Side-chain choices in a minibinder for an LptE family protein

The target is an LptE family protein from the FCB group of bacteria. Its binding site spans an exposed strand, the neighbouring loops and part of a helix, and it is rich in acidic and amide side chains.

The target sequence is: MRTRGRMKRLVVCFMFLLGAFGCAHYSTTAGLVGGIRTVAIPTADNQTPEVDVAQRLTERAVDAFLADSRLRVVDEESADALLLLQVNQLEDEPFTYTAGEVTEQYRYRLFVEVTLQRTGGDVLLEMGQLTGFGTYDAALPDEDDQGREPAIDAAMDMVIEEIVDRITASW

The starting design, a 75-residue minibinder, is: DEELERILTIAQIIQAIMIIRNALRMLRQLREMMERRRERGQSTPEADERLRRRMRQVREFIRAKLRFIIRAILD

Binder helices 1 and 2 face the site. Each candidate is made from, and compared with, the best design so far, called the template. All structures and outcomes here come from prediction, and real binding may differ.

1. N22D is predicted to impair binding severely. In the template, N22 of helix 1 rests against target Q89, but the candidate has no reliably predicted position on the target. Aspartate is nearly the same shape as asparagine, so the likely problem is a negative charge, or a lost hydrogen-bond donor, facing an acidic surface.

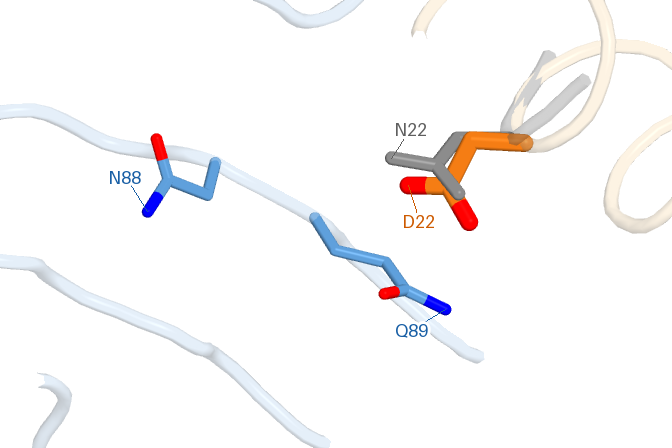
N22D laid onto the template's pose near target N88 and Q89, with the old side chain gray, the new one orange and target residues blue. Here and below, any dashes link polar atoms that lie close in one sampled model; the text goes by what most predictions agree on, which may be fewer bonds.

2. I19M/R54F/F61L is far inferior by the score. Binder I19 lies against target Q47, while on helix 2, R54 forms a salt bridge with target D92 and F61 covers target T48 and P49. Losing the charge or the ring could matter, but the candidate's placement is uncertain and the substitutions cannot be separated.

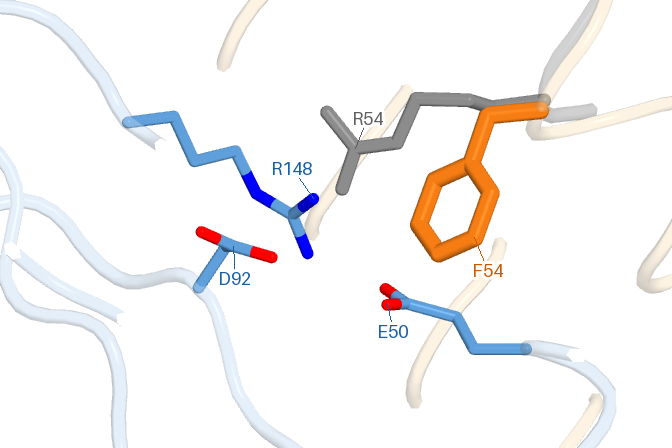
R54F laid onto the template's pose, with target E50, D92 and R148.

3. F61Y alone brings a large predicted loss of binding, and no dependable complex emerges. The substitution only adds a hydroxyl to the ring that covers target T48 and P49. That polar group may lack room or a hydrogen-bonding partner there.

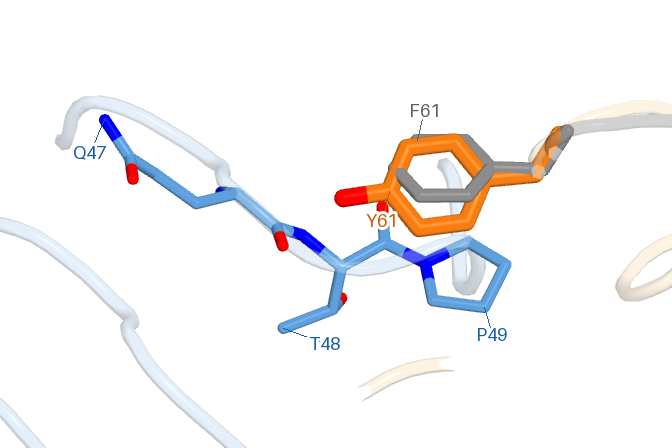
F61Y laid onto the template's pose, with target Q47, T48 and P49.

4. The candidate Q29R/M33R/F61I is also much inferior by the score. Binder Q29 hydrogen-bonds to target E93 and the backbone of D92, and binder M33 packs against target D92 and Y106. Arginines might seem suited to these acids, yet no convincing arrangement results. They may fit poorly, or removing the F61 ring may be responsible.

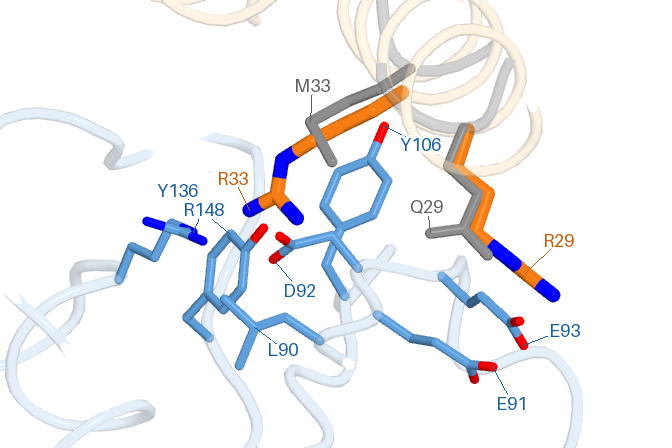
Q29R and M33R laid onto the template's pose, with target L90 to E93, Y106, Y136 and R148.

5. With R54Q, predicted binding is greatly impaired and the binder's position becomes uncertain. R54 pairs with target D92 and lies against target R148, despite their like charges. Glutamine would relieve that repulsion, so the result suggests that arginine's reach and its attraction to nearby acids count for more.

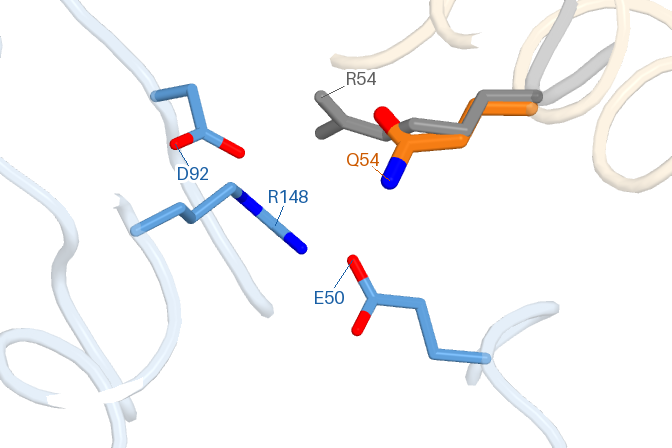
R54Q laid onto the template's pose, with target E50, D92 and R148.

6. I19R is inferior by the score. The arginine keeps isoleucine's contact with target Q47 and adds a hydrogen bond to target N88. However, the binder shifts, gaining contacts elsewhere while its Q29 stops packing against target E91. Accommodating the long side chain may cost more than the new bonds return.

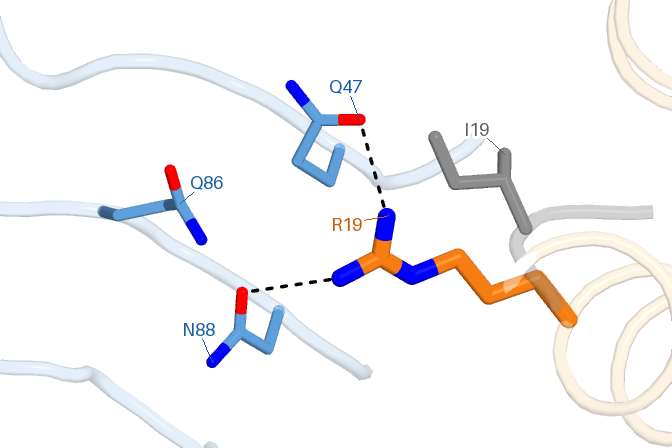
I19R with target Q47, Q86 and N88.

7. N22D/A47K/V58A is predicted to impair binding heavily, leaving no trustworthy placement. On helix 2, A47 only grazes target P141, and V58 rests on target P49. Since N22D was enough for such a loss by itself, little can be learned about the other substitutions.

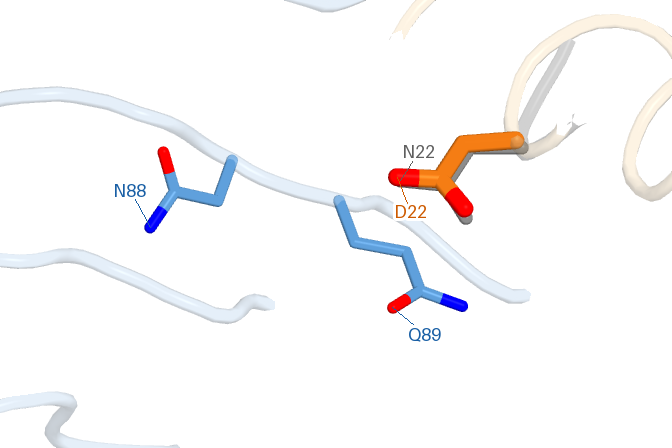
N22D with target N88 and Q89.

8. By the score, I19S/M33H/F61Y falls far below the template. It makes the side chains facing target Q47, Y106 and P49 more polar, and the resulting complex is too uncertain to interpret. F61Y could account for this alone, so the effects of I19S and M33H remain open.

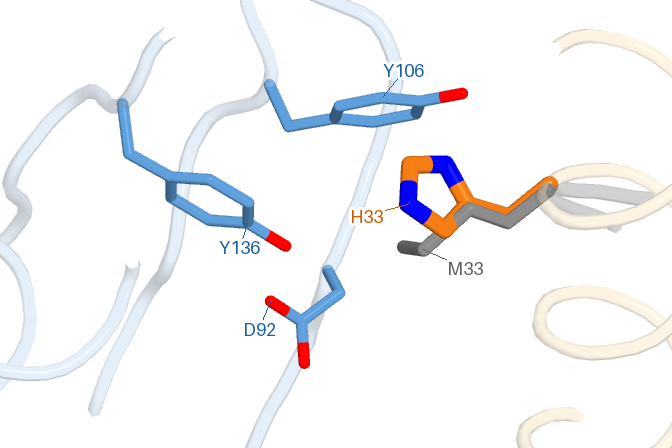
M33H laid onto the template's pose, with target D92, Y106 and Y136.

9. R37E/R50H/Q57F sharply impairs predicted binding. Binder R37 donates a hydrogen bond to the backbone of target A138, R50 forms a salt bridge with target D142, and Q57 just brushes target P49. The candidate finds no reliable fit, plausibly because it gives up two positive charges and adds a negative one beside an acidic loop.

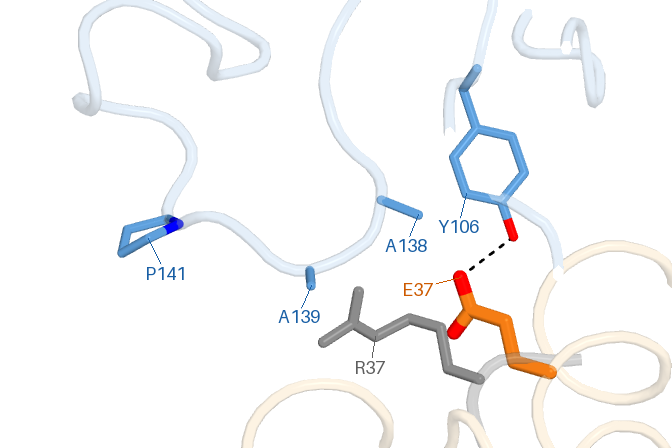
R37E with target Y106, A138, A139 and P141.

10. The single substitution M33S is far inferior by the score, with no secure placement. Methionine's long, flexible side chain reaches target D92 and Y106. Serine is probably too short and polar to replace that packing.

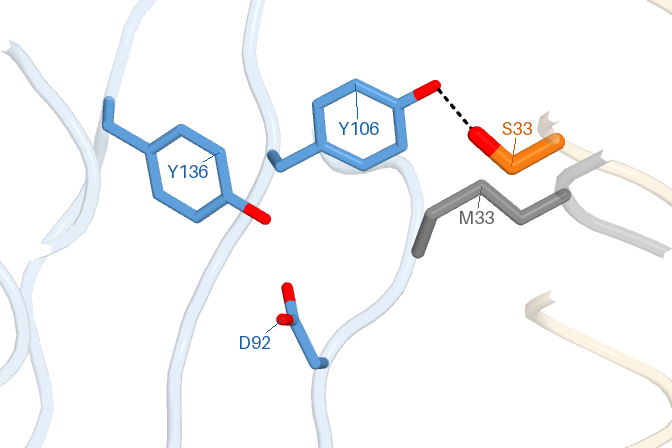
M33S with target D92, Y106 and Y136.

11. For Q29N/R37Y/V58F, binding is predicted to be badly impaired. The candidate shortens the amide that reaches the backbone of target D92, replaces the arginine bonded to target A138 and puts a bulky ring against target P49. Any of these might be why no credible complex is found.

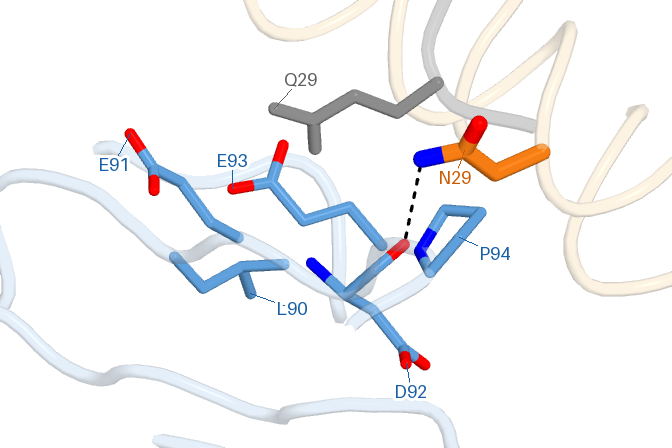
Q29N with target L90, E91, D92, E93 and P94.

12. R40N is predicted to improve binding. Near the end of helix 1, R40 forms a salt bridge with target E104, whereas asparagine packs against target V102. A compact, neutral residue may suit this loop better, although the contacts do not fully explain the gain. This candidate becomes the template.

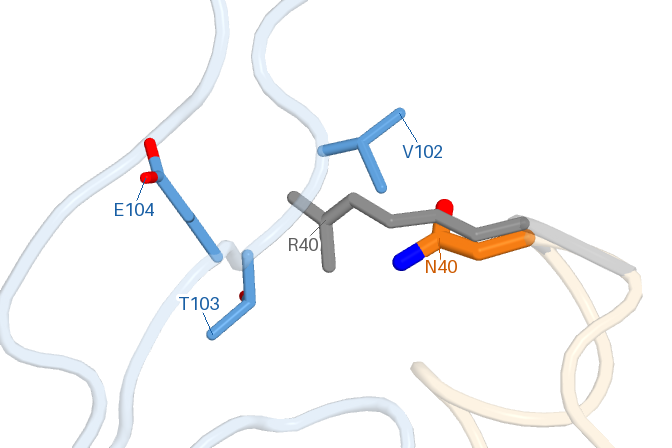
R40N with target V102, T103 and E104.

13. M26Q is about level with the template by the score. Methionine in helix 1 packs against target P49 and L90; glutamine keeps the former, loses the latter and hydrogen-bonds to target E50. The polar gain seems to offset the lost packing, and the template retains M26.

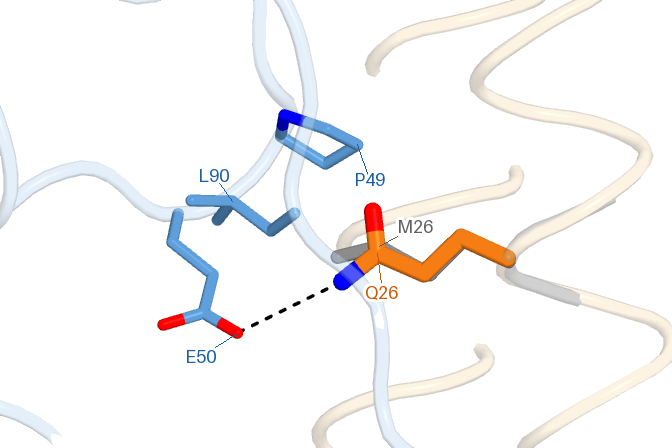
M26Q with target P49, E50 and L90.

14. I19S is superior by the score and is carried forward. Where isoleucine simply packed against target Q47, serine hydrogen-bonds to it. Binder Q15 and K65 also engage Q47, and Q15 bonds to target Q86. A small residue perhaps lets these neighbours approach, consistent with the poorer result for arginine. The loss in candidate 8 therefore probably came from its other substitutions.

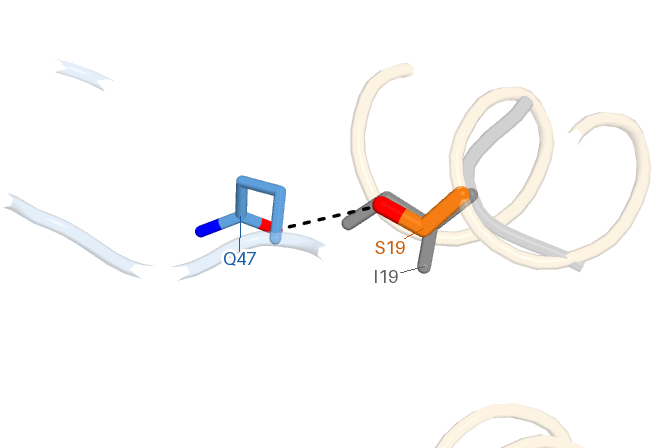
I19S with target Q47.

15. Q15K/M26Y/V58S is predicted to improve binding and becomes the template. In helix 1, K15 retains contact with target Q47 and Q86 and adds a salt bridge to target D45. Y26 packs against target L90 and E50 and hydrogen-bonds to E50 and R148, combining the kinds of contact that methionine and glutamine offered. Binder S58 still touches target P49, which binder A23 now reaches too. The S19 hydrogen bond and the bridge from R54 to target D92 are lost, so neither appears essential. No substitution can be credited individually.

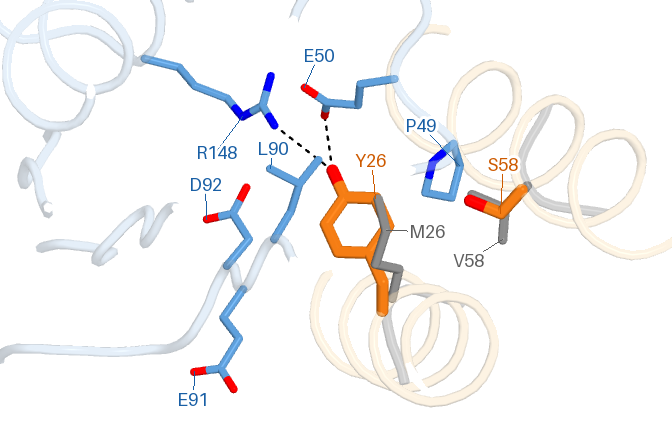
M26Y and V58S with target P49, E50, L90, E91, D92 and R148.

16. Q29M/R36M/R50Q is inferior by the score and is not kept. Binder M29 still packs against target E91 but cannot make glutamine's bond to the D92 backbone, while M36 preserves the contact with target P94. Binder Q50 loses the salt bridge to target D142 and only skims E143. These polar losses probably outweigh the restored bridge between binder R54 and target D92.

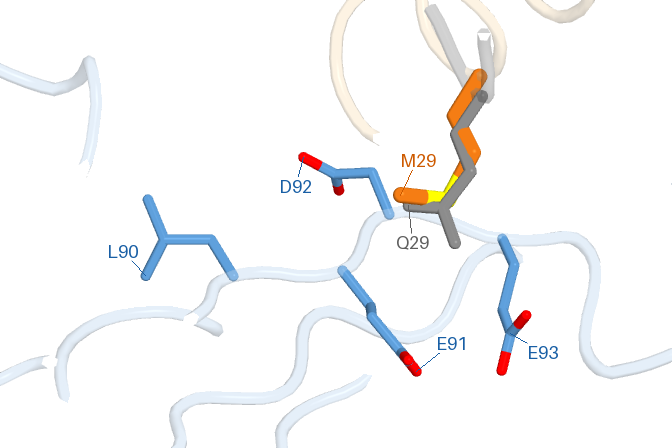
Q29M with target L90, E91, D92 and E93.

The best design is candidate 15, which carries Q15K/I19S/M26Y/R40N/V58S. It is far superior to the starting design by the score, and its interface is predicted with confidence.

Its sequence is: DEELERILTIAQIIKAIMSIRNALRYLRQLREMMERRRENGQSTPEADERLRRRMRQSREFIRAKLRFIIRAILD

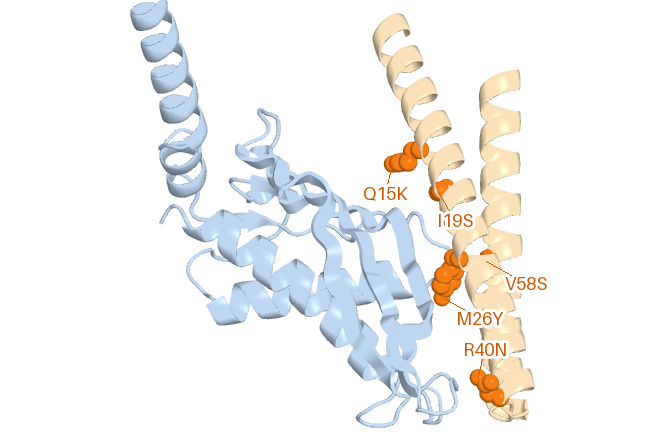
The final complex, with the target pale blue, the binder pale orange and side chains that differ from the start as orange spheres.

Against this target, the predictions favor keeping a neutral amide at binder position 22 beside target N88 and Q89, methionine at 33 against target Y106, arginine at 54 near the target's acids, and phenylalanine at 61 over target T48 and P49. Small polar residues are preferred at 19 and 40, facing target Q47 and V102.

On evidence from combined substitutions only, they also favor lysine at 15 for target D45, tyrosine at 26 for target E50, L90 and R148, and a small residue at 58. The same caution applies to Q29 and R37, which bond to the target's backbone, and R50, which pairs with target D142.

The predictions argue against an acid at 22, arginine at 19, a short side chain at 33, a neutral residue at 54 and a ring hydroxyl at 61. Although the site is acidic, positive charge appears useful only where the side chain also fits.